# Side-chain swaps in a minibinder against a Bacteroidales ACT domain-containing protein

Target sequence: MDKDILFPRSTDASSLMVACRPQDYSASVIARAVEDCGAHVINLNVLASHTSHGDVQVALRIDRRNPVPAARSLRRFGYEVVEIDAPEADDPYAEQARSRANELLRYLEI

Starting binder, 71 residues: SRERAERAVRVLYEYVKRNPDISLIEIQVIFDYLEKNYSPELYRAFQELAERNRDLADGLFLYELKRKKQQ

Structure prediction before any mutation:
Amino acid sequence: MDKDILFPRSTDASSLMVACRPQDYSASVIARAVEDCGAHVINLNVLASHTSHGDVQVALRIDRRNPVPAARSLRRFGYEVVEIDAPEADDPYAEQARSRANELLRYLEI
Amino acid sequence: SRERAERAVRVLYEYVKRNPDISLIEIQVIFDYLEKNYSPELYRAFQELAERNRDLADGLFLYELKRKKQQ
Repeated sequence: MDKDILFPRSTDASSLMVACRPQDYSASVIARAVEDCGAHVINLNVLASHTSHGDVQVALRIDRRNPVPAARSLRRFGYEVVEIDAPEADDPYAEQARSRANELLRYLEI
Repeated sequence: SRERAERAVRVLYEYVKRNPDISLIEIQVIFDYLEKNYSPELYRAFQELAERNRDLADGLFLYELKRKKQQ
């Protein structure tokens, strides 16, 4: 199976990694936690490797560019969010936003 | 110091009020400030702000995730 068929590229998607004890793993509960914030699960993949503490690792791809609301929902459901990976886009306003943020920082430091 | 933390909270509160759409870049700068000037008082103040503003709540979540990865 071609990787691009199974894991299609999309600018409207993001990725998360969660961990939990093996007895706490449930695909239906994980999907519900994600969809409770209005997102949808595109892929759910249980990794073959466990953490050093024996936790199950689950890779998720969801239909939101910003994964943080889903990550917060998953945490509320008792899952540990290990990593998030959101798409970066070239943003003509990124330097302007950083300039405004640095000016704010100067006020905080006075 | 406690006085500096209280000032930072007031500055952030007014900034958030004036700018309802805070970018992720701005959030990163704000929480980098918390990391570099960390104190229990400042952290608690940021938690209270995050309870009232979703962009700050997202920033706090990212900050806490980053701290755990650095342990």

The site on the ACT domain-containing protein had two parts. The target's C-terminal helix offered nonpolar Ala101, Leu104, Leu105 and Leu108, while a neighboring helix and strand placed Val68 and Ile84 near Arg72 and Arg75. All structures and binding effects below, however plausible, were computed rather than measured.

## Trial 1: serine in place of Tyr33

The starting design served as the first lead. Its Tyr33, in helix 2, lay against target Leu105 and Leu108. The serine variant was expected to bind about as tightly, and was not kept. Ser33 reached only Leu105, suggesting that the ring was dispensable.

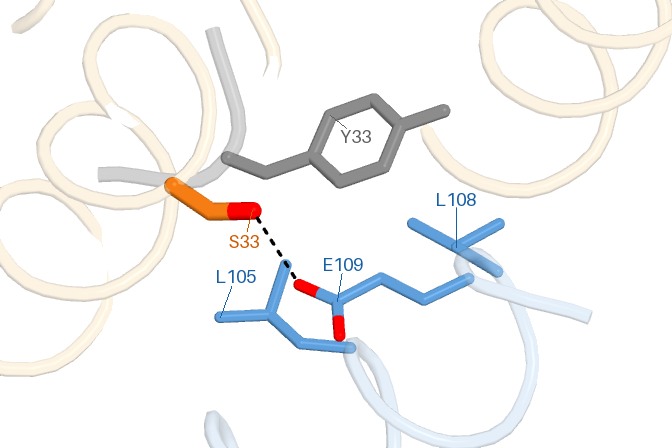
Serine (orange) in place of Tyr33 (gray), with target Leu105, Leu108 and Glu109 (blue). The close-ups each come from a single predicted structure, whose polar contacts are dashed; only those that persist from model to model count as bonds in the text.

## Trial 2: glutamine in place of Phe61

Phe61, in binder helix 4, nestled among target Val68, Ala71, Arg72, Arg75 and Val81. With glutamine, the complex was predicted to form less readily. No reliable pose emerged; a polar amide may have suited this partly nonpolar patch poorly.

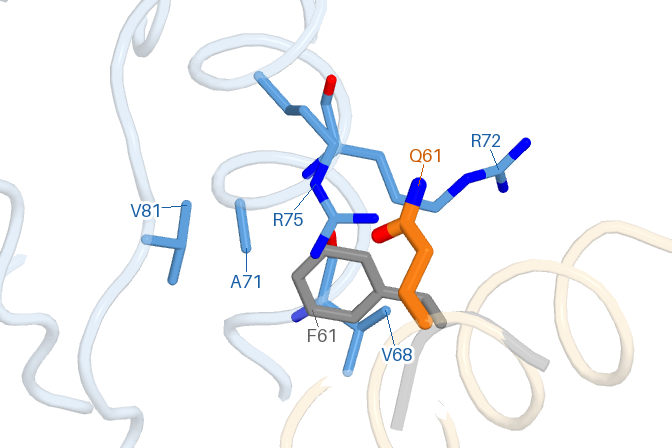
Glutamine in place of Phe61, overlaid on the earlier pose near target Val68, Arg72 and Arg75.

## Trial 3: lysine in place of Arg4

Arg4, in binder helix 1, hydrogen-bonded to the backbone of target Glu109. With lysine included, the binder was predicted to track the current lead closely, and the lead stood. Lys4 only grazed target Leu108 and Glu109, so the bond probably mattered little.

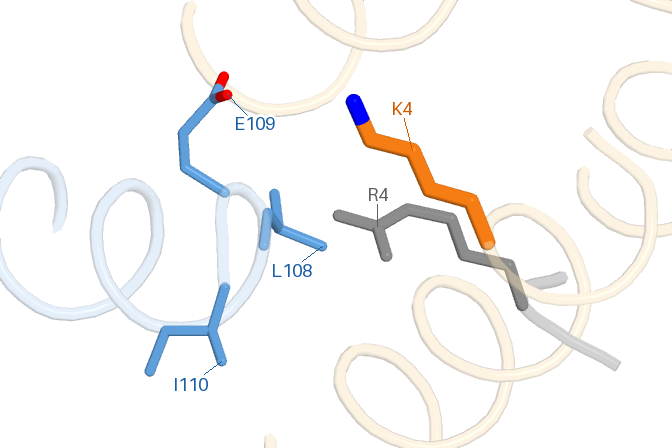
Lysine in place of Arg4, with target Leu108, Glu109 and Ile110.

## Trial 4: tyrosine in place of Leu62, isoleucine in place of Leu65

In helix 4, Leu62 touched target Val68 and Ile84, while Leu65 skimmed the target's strand. Predicted affinity was roughly maintained, and neither swap was kept. Tyr62 hydrogen-bonded to the backbone of target Ala86, and Ile65 settled on Val81, Glu83 and Ile84, but the broader contact brought no evident benefit.

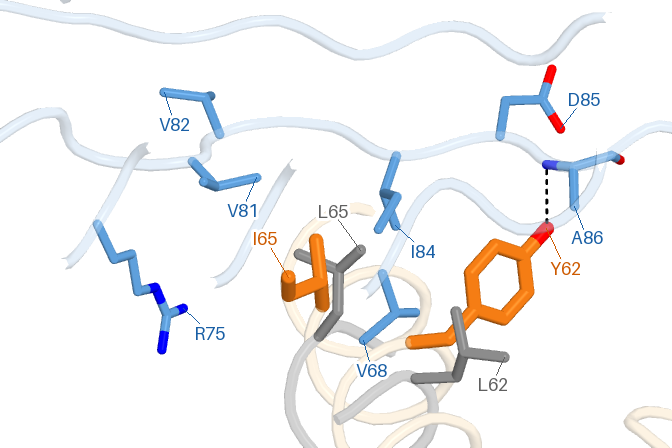
Tyrosine and isoleucine in place of Leu62 and Leu65, with target Val81, Ile84 and Ala86.

## Trial 5: tryptophan in place of Val11

Val11, in helix 1, rested on target Leu108. The tryptophan variant was expected to bind more weakly than the current lead. Its placement was uncertain, perhaps because the indole was too bulky to fit against the target's helix.

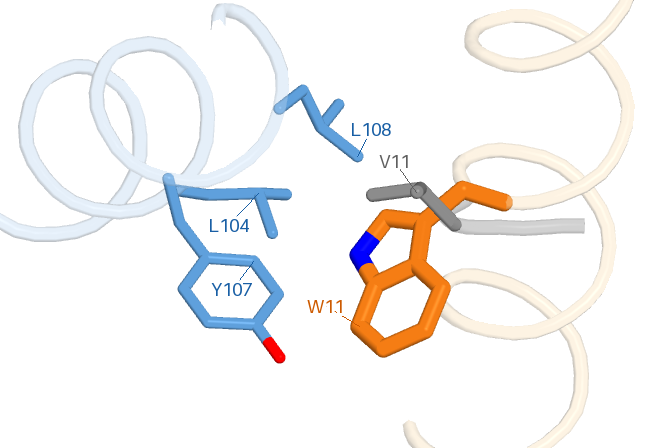
Tryptophan in place of Val11, with target Leu104, Tyr107 and Leu108.

## Trial 6: isoleucine in place of Val11, lysine in place of Tyr33, tyrosine in place of Asn53

Val11 and Tyr33 shared target Leu108, with Tyr33 also on Leu105; Asn53, in a binder loop, had no lasting contact. After these swaps the complex was predicted to form far more readily, and the variant became the current lead.

Ile11 reached target Tyr107 as well as Leu108, Lys33 retained Leu105, and Tyr53 found no steady partner. The backbone of binder residues 20 to 22 gained hydrogen bonds to target Asn66 and Arg72, while binder Asp58 lost its salt bridge to Arg72. The binder seemed to have reseated itself, and no single swap could be credited.

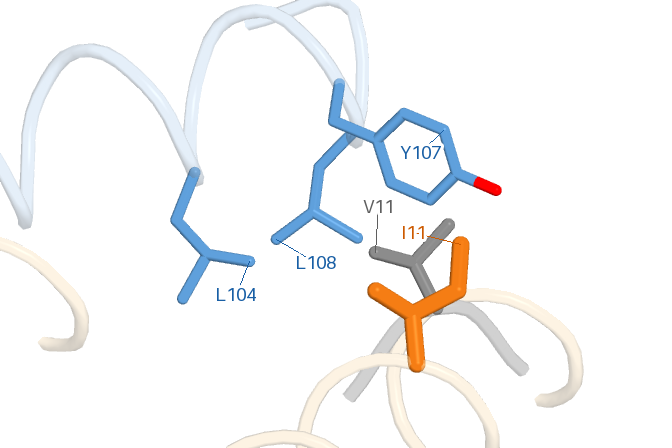
Isoleucine in place of Val11, the old binder overlaid on the new pose, with target Tyr107 and Leu108.

## Trial 7: tryptophan in place of both Ile11 and Asn37

Ile11 lay on target Tyr107 and Leu108, and Asn37, in helix 2, on Ile110. Carrying both tryptophans, the binder was predicted to fall far short of the current lead. It had no dependable pose. Crowding at position 11 would fit trial 5, though Trp37 may have contributed.

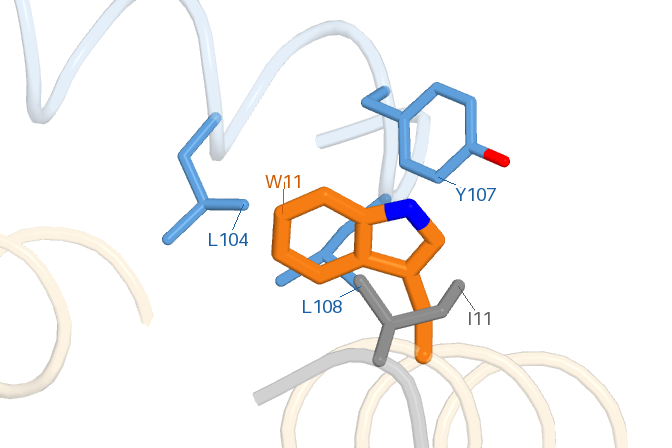
Tryptophan in place of Ile11, overlaid on the earlier pose near target Tyr107 and Leu108.

## Trial 8: lysine in place of Ile11, glutamate in place of Lys33

Both old residues met the target's terminal helix, Ile11 at Tyr107 and Leu108, Lys33 at Leu105. Predicted affinity decreased sharply. No clear binding arrangement remained. Burying a charge at position 11 was a plausible cost, but could not be separated from the charge reversal at 33.

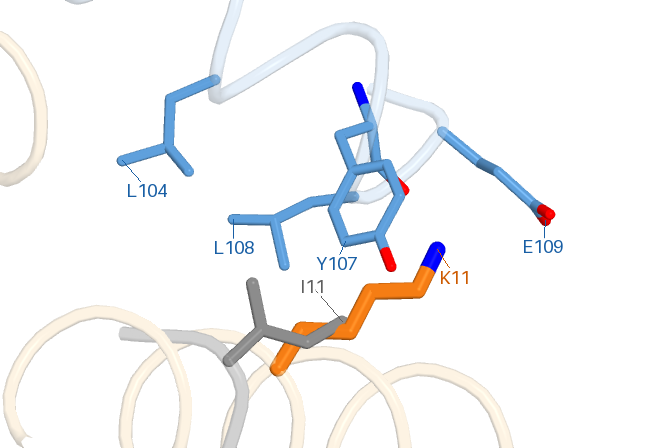
Lysine in place of Ile11, overlaid on the earlier pose near target Leu104, Tyr107 and Leu108.

## Trial 9: tyrosine in place of Leu62

Binder Leu62 now sat against target Val68, Ala71 and Ile84. The tyrosine variant was expected to bind far more weakly than the current lead, and could not be placed reliably. Tyrosine had been tolerated in trial 4, so room for its ring perhaps depended on the earlier pose or the accompanying Ile65.

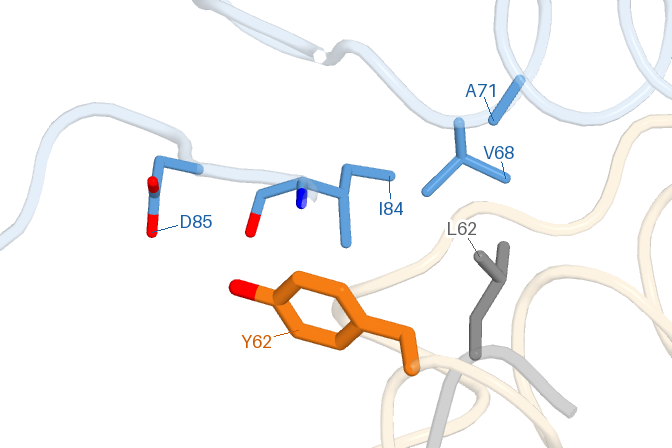
Tyrosine in place of Leu62, overlaid on the earlier pose near target Val68, Ala71 and Ile84.

## Trial 10: valine in place of Gly59

Gly59, in helix 4, made no consistent target contact. With valine, the complex was predicted to form more readily, and the swap was carried forward. Val59 leaned on target Arg72, which binder Asp55 and Asp58 ceased to pack against. It probably supplied a nonpolar surface for the arginine's aliphatic stem.

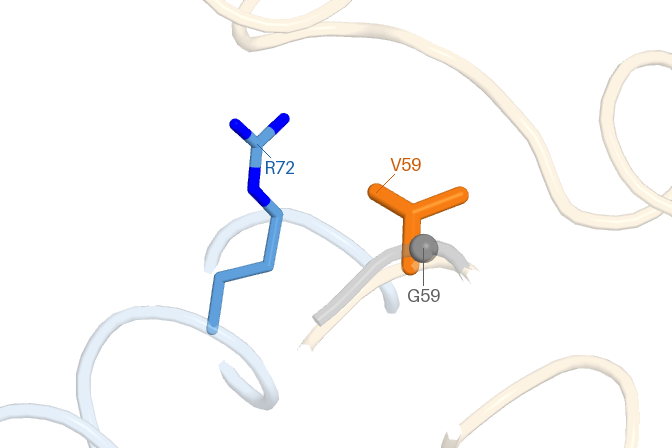
Valine in place of Gly59, with target Arg72.

## Trial 11: phenylalanine in place of Leu24, glutamate in place of Lys33, glutamine in place of Val59

Leu24, in helix 2, touched target Pro67, Val68 and Ile84; Lys33 met Leu105, and Val59 met Arg72. With these swaps, the binder was predicted to trail the current lead badly. Phe24 lost Pro67, Glu33 kept Leu105, and Gln59 merely brushed Val68 and Arg72. Poorer packing at 24 and 59 may have contributed.

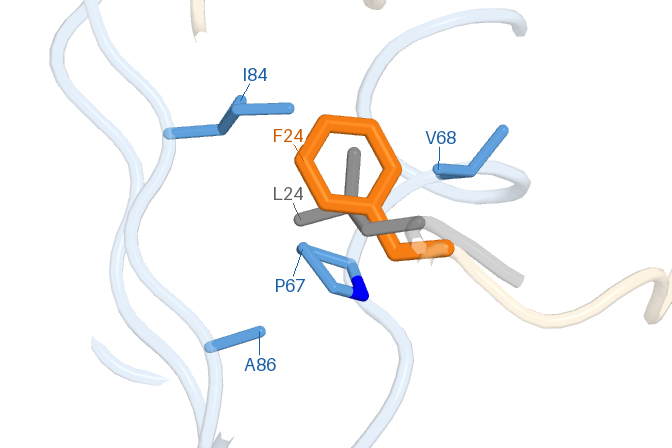
Phenylalanine in place of Leu24, with target Pro67, Val68 and Ile84.

## Trial 12: methionine in place of Leu12, valine in place of Leu24, glutamate in place of Asp55

Leu12, in helix 1, contacted target Leu104 and Leu108; Leu24 spanned Pro67, Val68 and Ile84; Asp55 grazed Arg72. Computed affinity was about the same, and the lead stood. Met12 and Glu55 preserved their contacts, while Val24 kept only Pro67, a loss apparently tolerable in this combination.

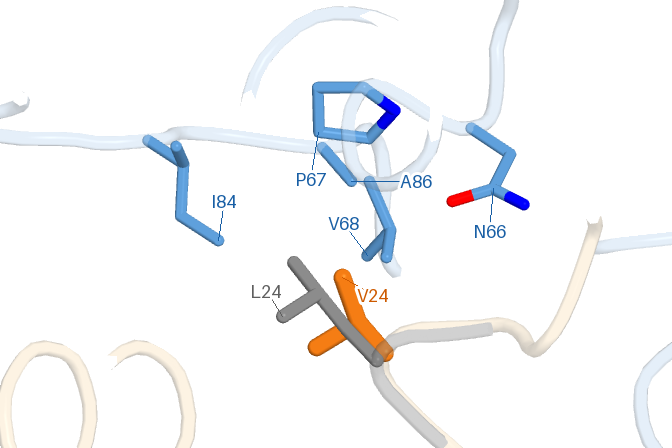
Valine in place of Leu24, with target Pro67, Val68 and Ile84.

## Trial 13: leucine in place of Ala8, serine in place of Asp58

Ala8, in helix 1, scarcely reached target Leu108, and Asp58 formed a salt bridge with Arg75. The variant was expected to bind about as tightly as the current lead, and was not kept. Leu8 pressed on Leu108 and Ser58 hydrogen-bonded to Arg75, but lost contacts at binder Arg7 and Leu12 possibly offset any gain.

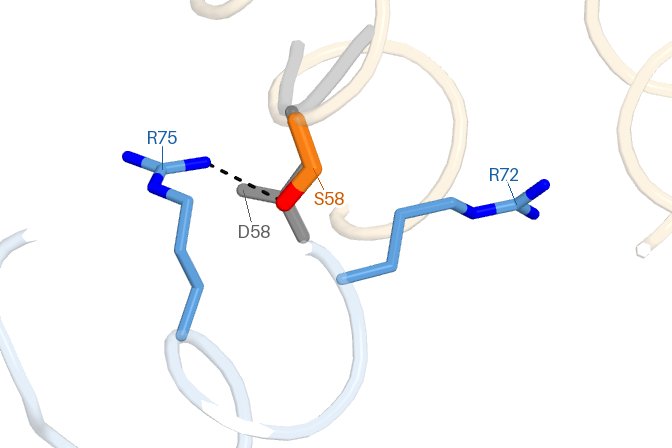
Serine in place of Asp58, with target Arg72 and Arg75.

## Trial 14: alanine in place of Ile25, leucine in place of Phe61, aspartate in place of Leu62

Ile25, in helix 2, covered target Ala94, Ala97 and Arg98; Phe61 touched Arg75, and Leu62 touched Ala71 and Ile84. The altered complex was predicted to form far less readily. Ala25 retained only Ala94, Leu61 stayed on Arg75, and Asp62 formed a salt bridge with it. That bridge probably could not repay the lost nonpolar packing.

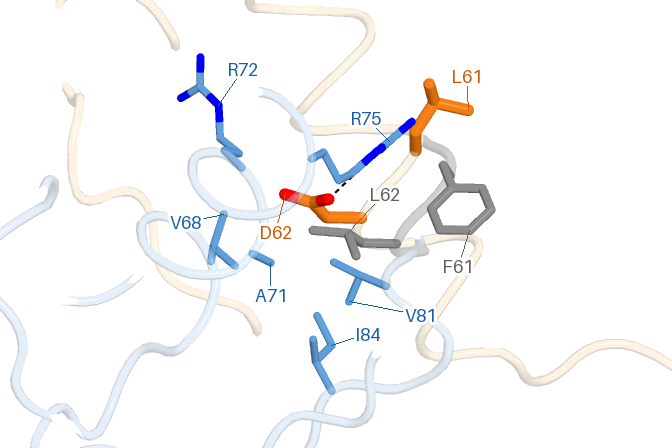
Leucine and aspartate in place of Phe61 and Leu62, with target Ala71, Arg75 and Ile84.

## Trial 15: leucine in place of Ile22, alanine in place of Ile25, phenylalanine in place of Ile30

The backbone of loop residue Ile22 bonded to target Asn66; Ile25 covered Ala94, Ala97 and Arg98, and Ile30 covered Ala101 and Leu104. With these swaps, the binder was predicted to underperform the current lead greatly. Leu22 kept the bond and Phe30 added Leu105, but Ala25 held only Arg98, and binder Arg7 and Asn19 lost polar contacts. Shortening Ile25 was again a suspect, though never tested alone.

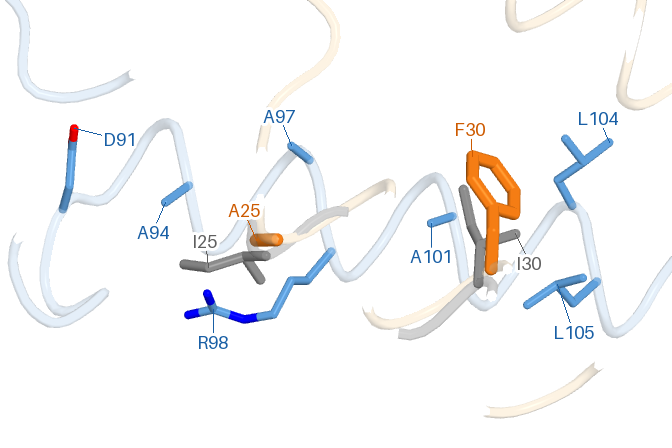
Alanine and phenylalanine in place of Ile25 and Ile30, with target Arg98, Ala101 and Leu105.

## Trial 16: leucine in place of Glu26, proline in place of Ile30, glutamate in place of Lys33

Along helix 2, Glu26 formed a salt bridge with target Arg100, Ile30 met Ala101 and Leu104, and Lys33 met Leu105. Predicted affinity fell steeply, and no trustworthy pose remained. Leucine could not form the bridge, and proline likely disrupted the helix, but their shares were unknown.

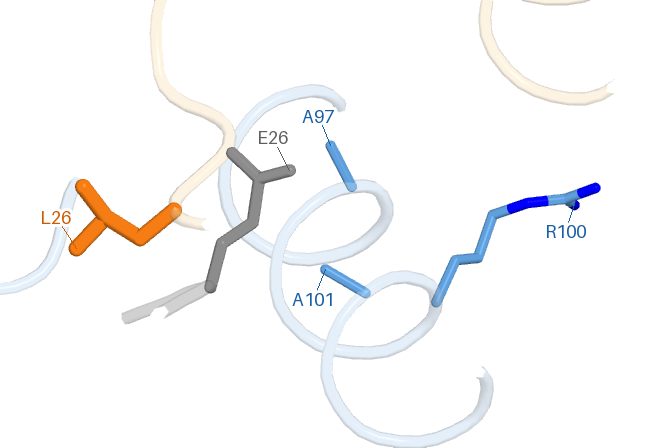
Leucine in place of Glu26, overlaid on the earlier pose near target Ala97, Arg100 and Ala101.

## Trial 17: valine in place of Phe61, lysine in place of Arg67

In binder helix 4, Phe61 rested on target Arg75, while Arg67 had no regular target partner. The variant was expected to bind more tightly, and became the current lead. Val61 still touched Arg75, and Lys67 remained unengaged. Binder Lys66 traded its bonds to target Ile84 and Asp85 for a salt bridge with Glu88. These contacts did not clearly explain the gain.

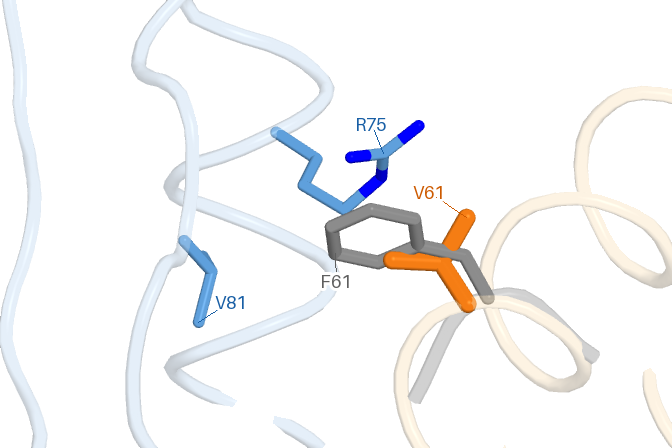
Valine in place of Phe61, with target Arg75 and Val81.

## Trial 18: asparagine in place of both Ser23 and Lys33

Loop residue Ser23 lightly touched target Asn66, Val68 and Ala97, and Lys33 lay on Leu105. With both asparagines, the complex was predicted to form about as readily, and the lead stood. Asn23 met Asn66 and Asn33 kept Leu105, while binder Pro20 lost its backbone bond to Arg72, perhaps an even trade.

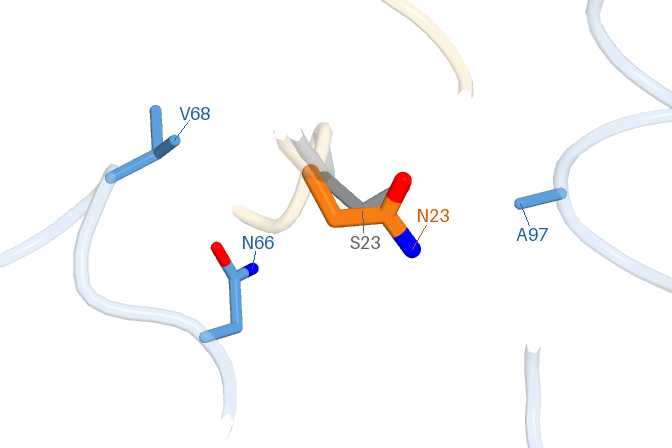
Asparagine in place of Ser23, with target Asn66, Val68 and Ala97.

## The resulting design

The best design came from trial 17 and was predicted to bind far better than the start, with a confidently modelled interface. It carried Ile11, Lys33, Tyr53, Val59, Val61 and Lys67.

Final sequence: SRERAERAVRILYEYVKRNPDISLIEIQVIFDKLEKNYSPELYRAFQELAERYRDLADVLVLYELKKKKQQ

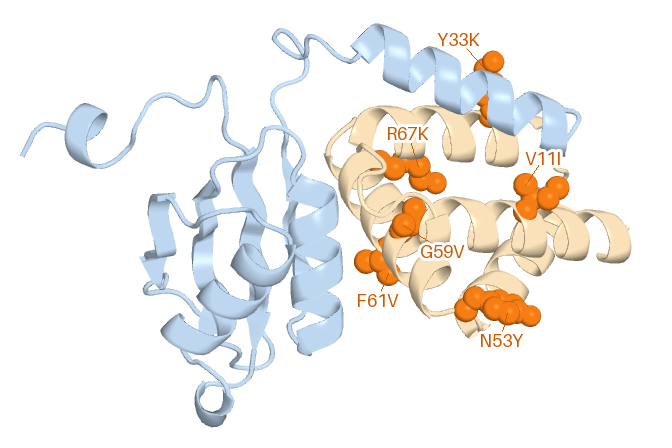
The final complex, with the target pale blue, the binder pale orange and side chains differing from the start as orange spheres.

## What the predictions favored

Against the target's terminal helix, the predictions favored medium-sized aliphatic side chains at binder positions 11, 12, 25 and 30, with Glu26 paired to target Arg100. Position 33 accepted serine, lysine or asparagine; glutamate appeared there only in much weaker combinations.

Around target Val68, Arg72, Arg75 and Ile84, they favored leucine at binder positions 24 and 62, valine at 59 and a nonpolar residue at 61, where no ring was needed. The binder's loop at 19 to 22 held target Asn66 and Arg72 through its backbone. Only Val59 showed a benefit in isolation.

The predictions argued against tryptophan at 11, glutamine at 61 and, in the later pose, tyrosine at 62. Combined swaps also cautioned against charge at 11 or 62, alanine at 25 and proline within helix 2. Overall, they favored nonpolar side chains sized to their sites over added bulk.